The target was a bacterial DUF3797 domain-containing protein.

Target sequence: MNAMDFLRISPLINDCPNCSNQFVGNGEGTLEVDENIVKRTCKCGFNFEYDVNNGVSKKKIKQVIDEALNNL

Starting nanobody, numbered sequentially along the chain: AVQLQASGGGFVQPGGSLRLSCAASGFTSSSYVMGWFRQAPGKEREFVSAITWSSGAIYYADSVKGRFTISRDNSKNTVYLQMNSLRAEDTATYYCAAWPASARNADELEEYWGQGTQVTVSS

Here is the predicted structure of the unmutated complex.
């Protein structure tokens, strides 16, 4: 994944937006980074996926976060 | 100010291994993520791996999963990248970076970059 795209996404999803869990691995959740996709899951049920081909902005990333929060 | 010193690059044959080190100084917050990026000639700089300083959470780009391992030594403020099963496509300048683990303000997102260290996988 392009460095600038990753750096814009990472600070918004490192802590789980639903429960503030800062951990991944060992059953706490996951973070997966593909060429175009970032996936963030948490044991609380939060499930986030962002496609950088949609454009990378704080507003668009927050919209996807809000959608993921609504799906809980 | 945060300063990052990357080292450990070199020449290796395909299938070989290298270990990169990134020593950090000037920490003002435990809320940083540290990680590695790489840039091949004529390509954009890309994400490789990261570790959160506070939680120890680890991330890999899919292209390096199962071959690269990131770790840290908290007593030395140092992050390591163990690179195994190296391929010609791993040839790049590798950069250590540090950035905030969470955003407080879009205009206050500060990332810090070390000097590059060259990794060359010669077939």
């Amino acid at each position: 994944m392009n460095a600038m795209d990753f750096l814009r996404i990472s600070p918004l999803i490192n802590d789980c937006p639903n429960c503030s869990n800062q951990f991944v691995g060992n059953g706490e959740g996951t973070l997966e980074v593909d060429e175009n996709i970032v996936k963030r899951t948490c044991k609380c049920g939060f499930n986030f996926e962002y496609d950088v081909n949609n454009g990378v902005s704080k507003k668009k990333i927050k919209q996807v976060i809000d959608e993921a929060l609504n799906n809980l | 100010a945060v300063q990052l010193q990357a080292s450990g690059g070199g020449f290796v044959q395909p299938g070989g291994s290298l270990r990169l080190s990134c020593a950090a100084s000037g920490f003002t917050s435990s809320s940083y993520v540290m990680g590695w990026f790489r840039q091949a000639p004529g390509k954009e700089r890309e994400f490789v791996s990261a570790i959160t300083w506070s939680s120890g959470a680890i991330y890999y780009a899919d292209s390096v999963k199962g071959r690269f391992t990131i770790s840290r030594d908290n007593s030395k403020n140092t992050v390591y990248l163990q690179m195994n099963s190296l391929r010609a496509e791993d040839t790049a300048t590798y950069y250590c970076a540090a950035w905030p683990a969470s955003a407080r303000n879009a205009d206050e997102l500060e990332e810090y970059w070390g000097q590059g260290t060259q990794v060359t996988v010669s077939s």

All structures and outcomes below were computed rather than measured, so they are plausible but untested predictions.

## Round 1

The binder mutations were A57→D in CDR2 and E111→F in CDR3. A57 had grazed target Q22 and V24, and E111 target M4 and L7. The modelled interface deteriorated. D57 hydrogen-bonded to the target's V24 backbone and F111 rested on target L7, but binder S55 and W99 lost their hydrogen bonds, which may have outweighed the gains. The starting nanobody remained the working design.

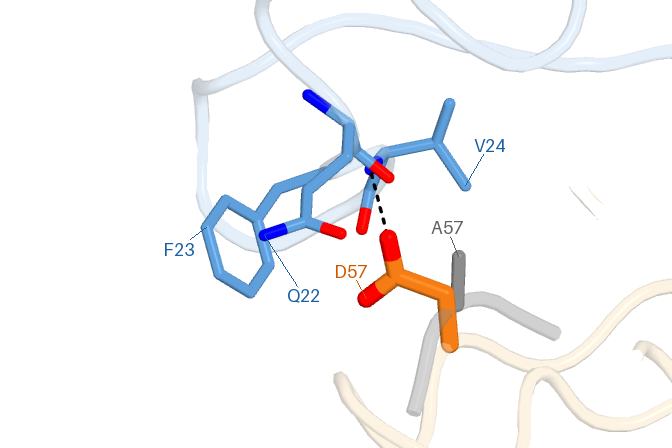
A57→D beside target Q22, F23 and V24, with the old side chain gray, the new one orange and target residues blue. In every panel, a dashed line is a polar contact in that particular model; the text follows the consensus of the predictions, so the two can differ.

## Round 2

Y59→R in CDR2 was paired with P100→S in CDR3. Y59 had hydrogen-bonded to target N14 and lain against V24 and L31, while P100 had skimmed target P11. The variant scored far below the working design. It could not be placed reliably on the target; losing an aromatic ring from a hydrophobic patch was one possible cause.

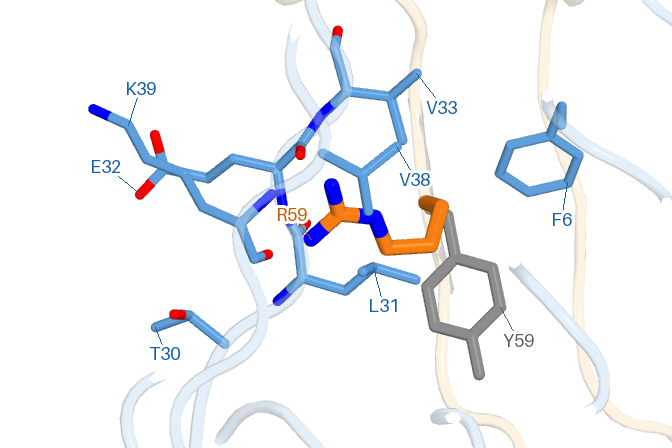
Y59→R overlaid on the earlier design's pose, near target F6, L31 and V33.

## Round 3

CDR3 received N105→S and L109→Y. N105 had lightly touched target K58, and L109 target L7 and P11. Predicted binding was about the same, and neither mutation was kept. Y109 met target P11 and hydrogen-bonded to the L7 backbone, while S105 made no lasting contact; the added bond brought no evident net benefit.

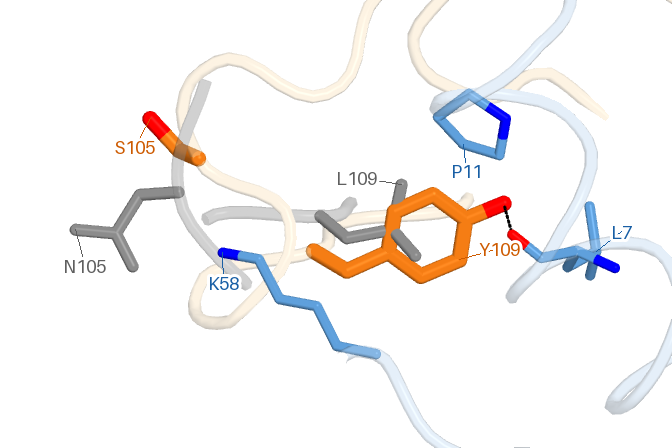
L109→Y and N105→S with target L7, P11 and K58.

## Round 4

I58→T altered a CDR2 residue at the edge of target V24, and E111→D shortened the side chain near target M4 and L7. The modelled interface was essentially unchanged, so the working design stood. Both new residues remained peripheral, probably explaining the tolerance, although binder S55 lost its hydrogen bond.

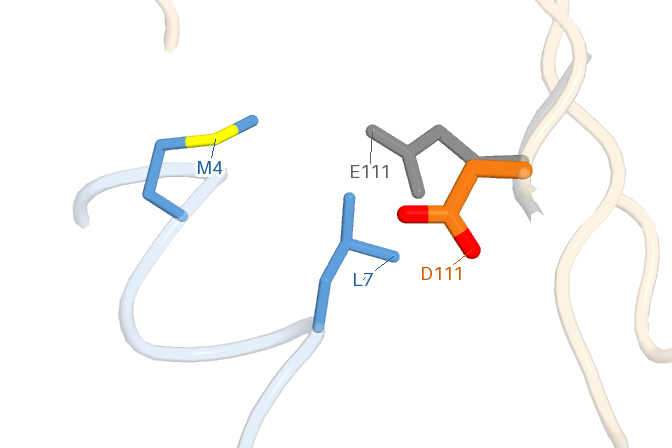
E111→D near target M4 and L7.

## Round 5

Next came W99→Y and A103→K in CDR3. W99 had covered target F6 and L7 and hydrogen-bonded to S10; A103 had shared a backbone hydrogen bond with target P11. The variant was predicted to bind far more weakly. No dependable pose emerged, though a smaller ring might have covered the target's hydrophobic helix face less well.

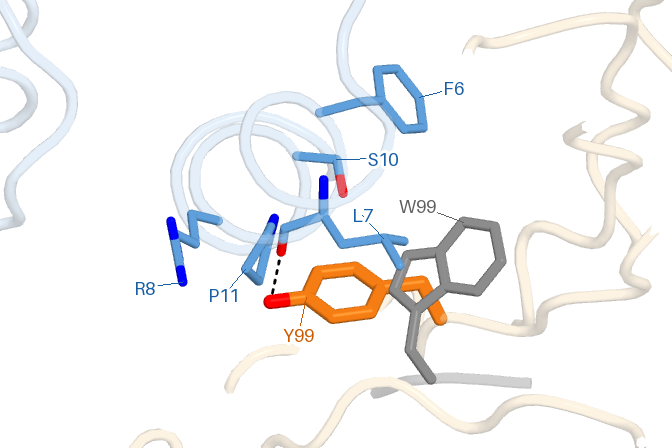
W99→Y with target F6, L7 and S10.

## Round 6

S29→I changed a CDR1 residue with no stable target contact, and S102→R a CDR3 residue that had brushed target P11. Together they scored far below the working design. The binding arrangement was uncertain, so contacts could not explain the drop.

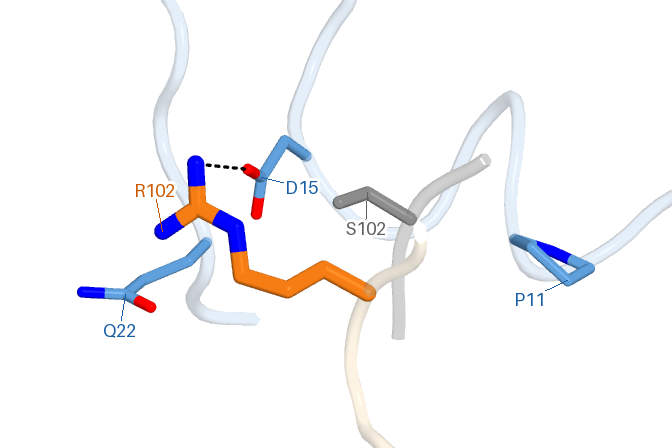
S102→R near target P11, D15 and Q22.

## Round 7

Y59→L replaced the tyrosine that had engaged target N14, V24 and L31, and P100→V the proline beside target P11. The modelled interaction got weaker, and the pose was unreliable. Hydrophobicity alone may not have replaced tyrosine's ring and hydroxyl, or the loop may have needed proline's rigidity.

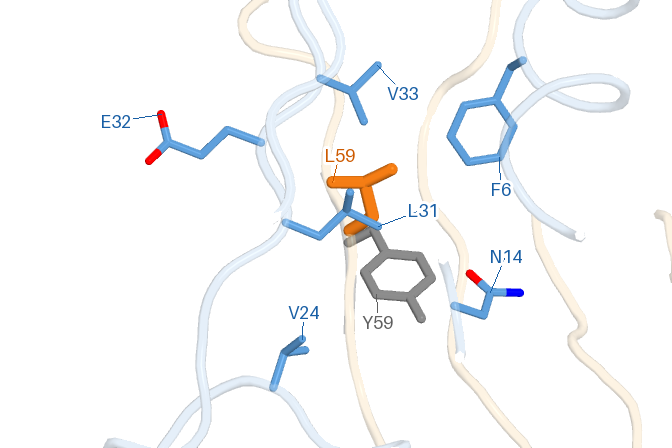
Y59→L overlaid on the earlier design's pose, near target N14, V24 and L31.

## Round 8

S31→N in CDR1 accompanied S102→R. S31 had made no steady contact, and S102 only a faint one with target P11. The modelled interface improved, and this became the working design. R102 formed a salt bridge with target D15 while N31 stayed unengaged, making charge pairing the likely source. That also suggested round 6 had suffered from S29→I, alone or in combination.

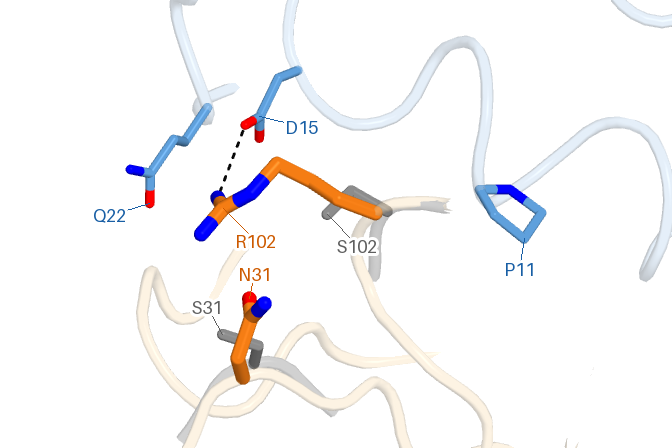
S102→R and S31→N with target P11, D15 and Q22.

## Round 9

S55→M enlarged a CDR2 residue nestled against target Q22 and F23, and R102→W replaced the partner of target D15. The pair was predicted to destabilize the complex greatly. No trustworthy pose was found, but tryptophan could not supply the salt bridge, and methionine may have crowded its site.

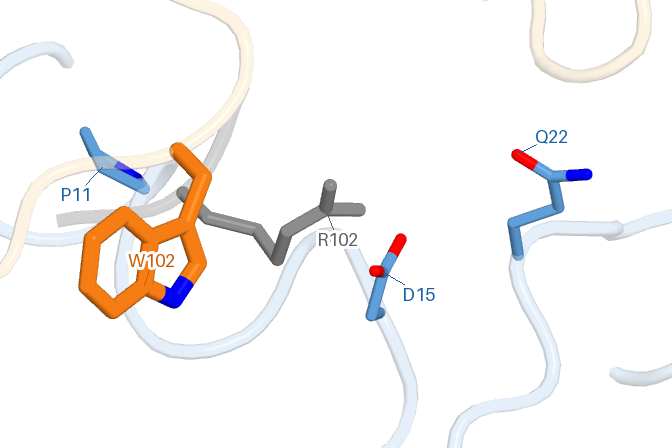
R102→W near target P11, D15 and Q22.

## Round 10

CDR3 took A103→M and A106→P. A103 had bonded to target P11 through its backbone, and A106 had just reached target K58. The variant was predicted to bind more tightly, and both mutations were carried forward. M103 kept the bond and lay against target R8 and P11, while P106 contacted target R8, L12 and K58. This broader packing probably outweighed the loss of binder W99's hydrogen bond to target S10.

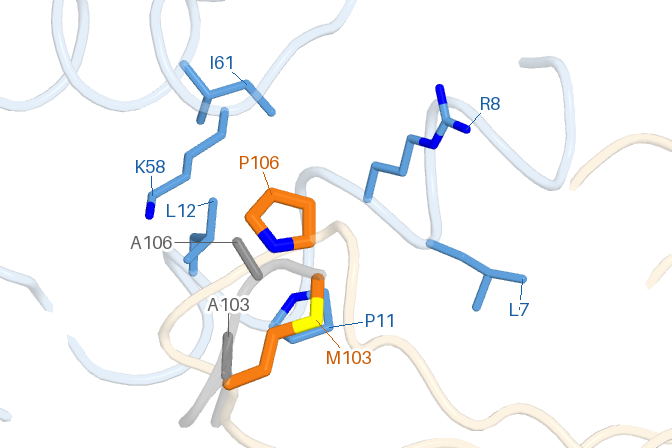
A103→M and A106→P with target R8, P11, L12 and K58.

## Round 11

S55→T added a methyl group beside target Q22 and F23, and N105→R replaced a residue by then resting on target K58. The modelled interaction weakened. T55 kept its neighbours, but R105 found no steady partner, binder M103 lost its backbone bond, and binder P106 left target R8 and L12. CDR3 had plausibly shifted.

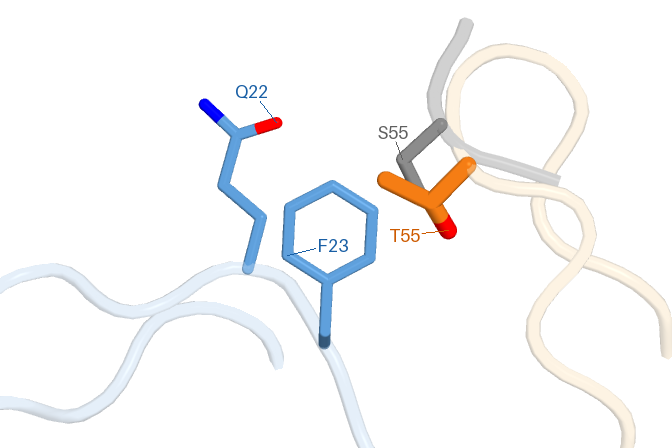
S55→T beside target Q22 and F23.

## Round 12

T52→I changed a CDR2 residue without steady contact, and M103→V shortened the side chain lying on target R8 and P11. The modelled interface improved greatly, giving a new working design. I52 pressed against target N14, and V103 retained both packing and the backbone bond with target P11. Binder Y59 gained contact with target F6 and regained its bond to N14, while binder S55 bonded to the target's Q22 backbone again. CDR2 seemed better seated, though neither mutation could be credited alone.

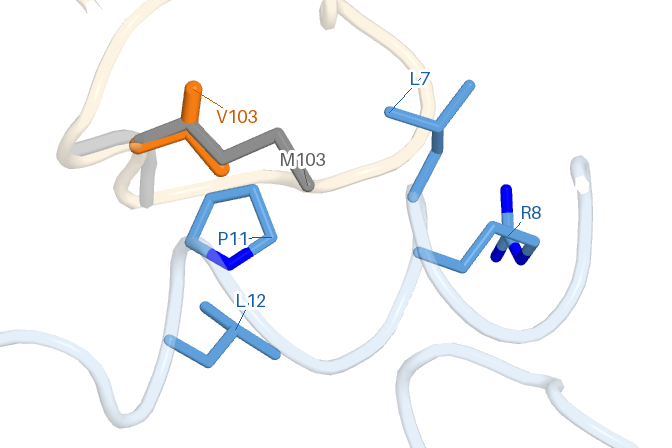
M103→V with target L7, R8, P11 and L12.

## Round 13

S55→Q was tried with P100→F. S55 had contacted target F23 and hydrogen-bonded to Q22, whereas P100 had hardly touched target P11. Predicted binding became much weaker. Q55 kept only target F23, and F100 gained nothing. Glutamine was perhaps too long for serine's bond, and losing proline may have loosened CDR3.

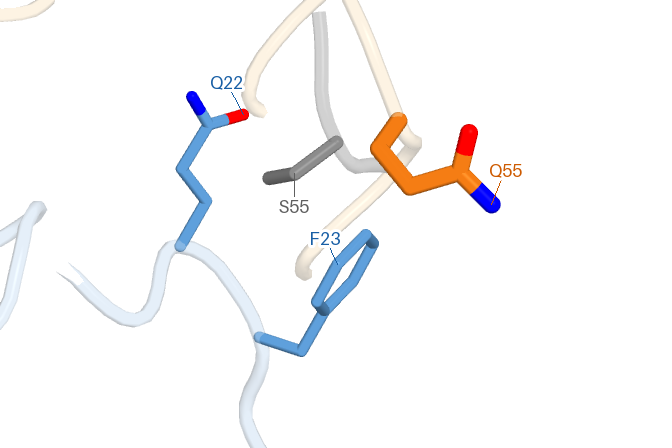
S55→Q beside target Q22 and F23.

## Round 14

S54→R altered a CDR2 residue on the fringe of target Q22, and V103→A trimmed the residue holding target P11. This scored below the working design. R54 remained marginal, A103 lost the packing and backbone bond, and binder R104 lost its bond to target K62. Valine's bulk had probably helped to seat the loop.

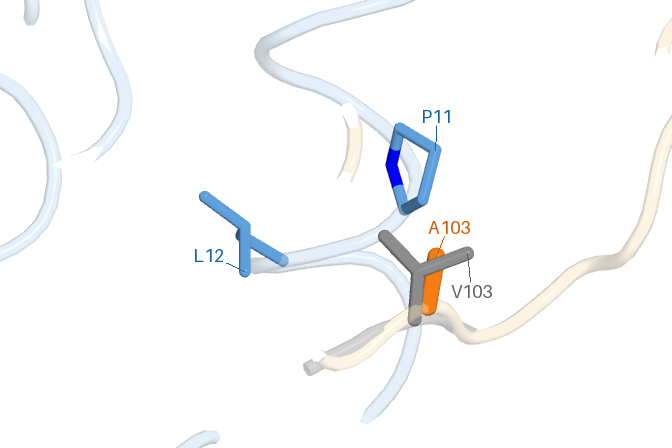
V103→A near target P11 and L12.

## Round 15

A101→S and R104→Y changed CDR3 residues whose backbones had hydrogen-bonded to target N14 and K62, respectively. The modelled interaction held roughly level, and the working design was retained. Both bonds survived, presumably because they did not rely on the binder's side chains.

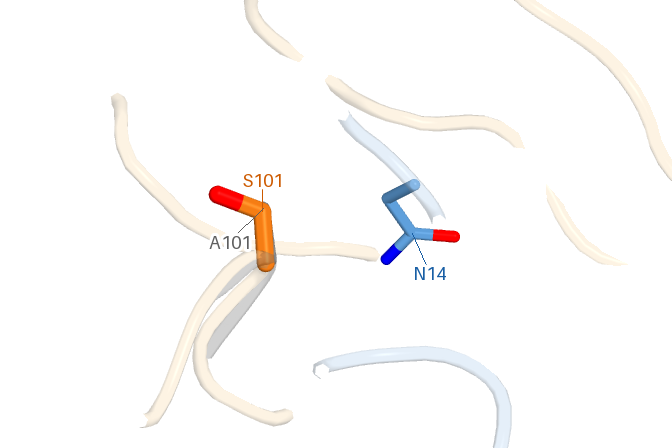
A101→S beside target N14.

## Round 16

I52→N and R102→S replaced the residues that had packed against target N14 and paired with target D15. They were predicted to destabilize the complex. N52 disengaged, S102 only grazed target P11 and D15, and binder Y59 lost target F6 and N14. Both the missing charge and looser CDR2 packing could have contributed.

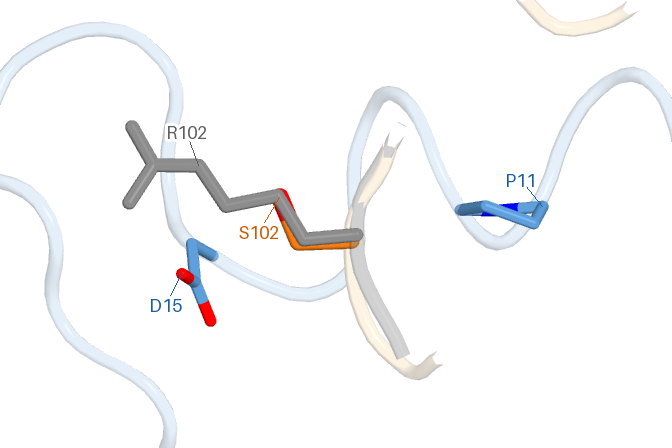
R102→S near target P11 and D15.

## Round 17

The mutations were P100→L, at the margin of target P11, and L109→F, where leucine had lain across target L7 and P11. The modelled interface deteriorated sharply. L100 stayed marginal and F109 held only target P11. Binder P106 and D107 lost their packing and salt bridge with target R8, and binder R104 its bond to target K62, suggesting a displaced CDR3.

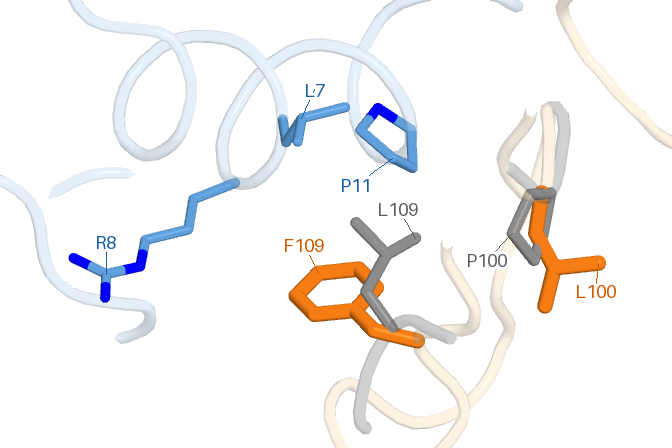
L109→F and P100→L with target L7, R8 and P11.

## Round 18

CDR2 received A57→W and Y59→H. A57 had skimmed target Q22, V24 and L31; Y59 had spanned target F6, S10, L31 and V33 and hydrogen-bonded to N14. The variant was predicted to bind far more weakly. W57 reached target F23, V24 and G25, but H59 kept only target L31, and binder S55 lost target Q22. The added bulk apparently could not compensate for tyrosine's lost contacts.

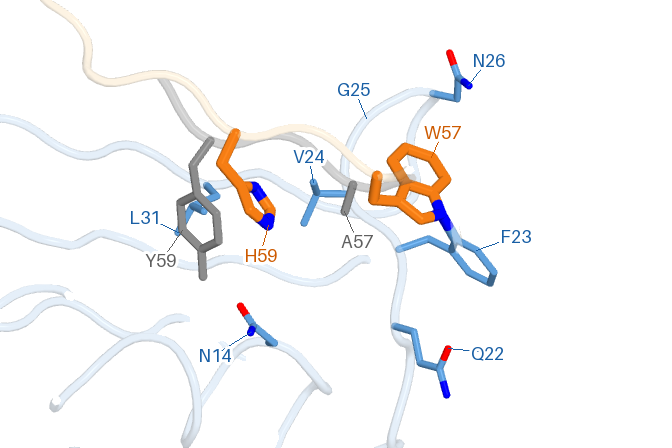
Y59→H and A57→W with target N14, F23, V24, G25 and L31.

## Final design

The best design came from round 12. It carried S31→N, T52→I, S102→R, A103→V and A106→P, and scored far above the start, with a confidently predicted interface.

Final sequence: AVQLQASGGGFVQPGGSLRLSCAASGFTSSNYVMGWFRQAPGKEREFVSAIIWSSGAIYYADSVKGRFTISRDNSKNTVYLQMNSLRAEDTATYYCAAWPARVRNPDELEEYWGQGTQVTVSS

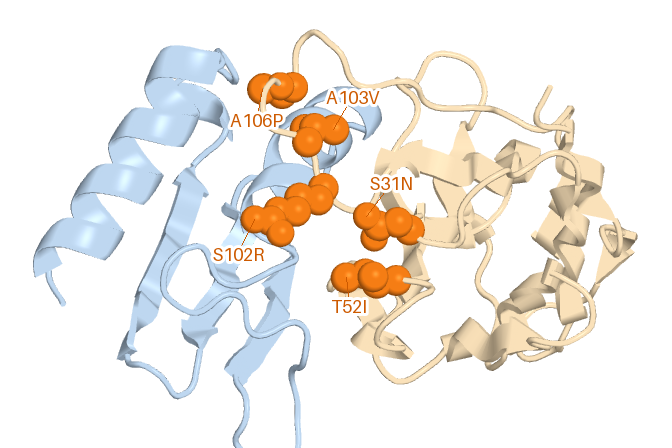
The final complex, with the target pale blue, the binder pale orange and side chains that differ from the start as orange spheres.

## What the predictions favored

The predictions favored aromatic cover for target F6 and L7, supplied by binder F37, F47, W99 and W113, although the framework positions were never varied. In CDR2, they favored tyrosine at 59 to join hydrophobic packing with a bond to target N14, a branched hydrophobic residue at 52, and a small serine at 55. In CDR3, they favored a positive charge at 102 facing target D15, compact valine at 103 against target P11, and proline at 106 against target R8, L12 and K58. Binder positions 101 and 104 bonded through their backbones and tolerated the changes tried.

The predictions argued against replacing binder Y59 or P100, enlarging S55, or removing the charge of R102. Because mutations always came in pairs, each of these single-position preferences remained an inference.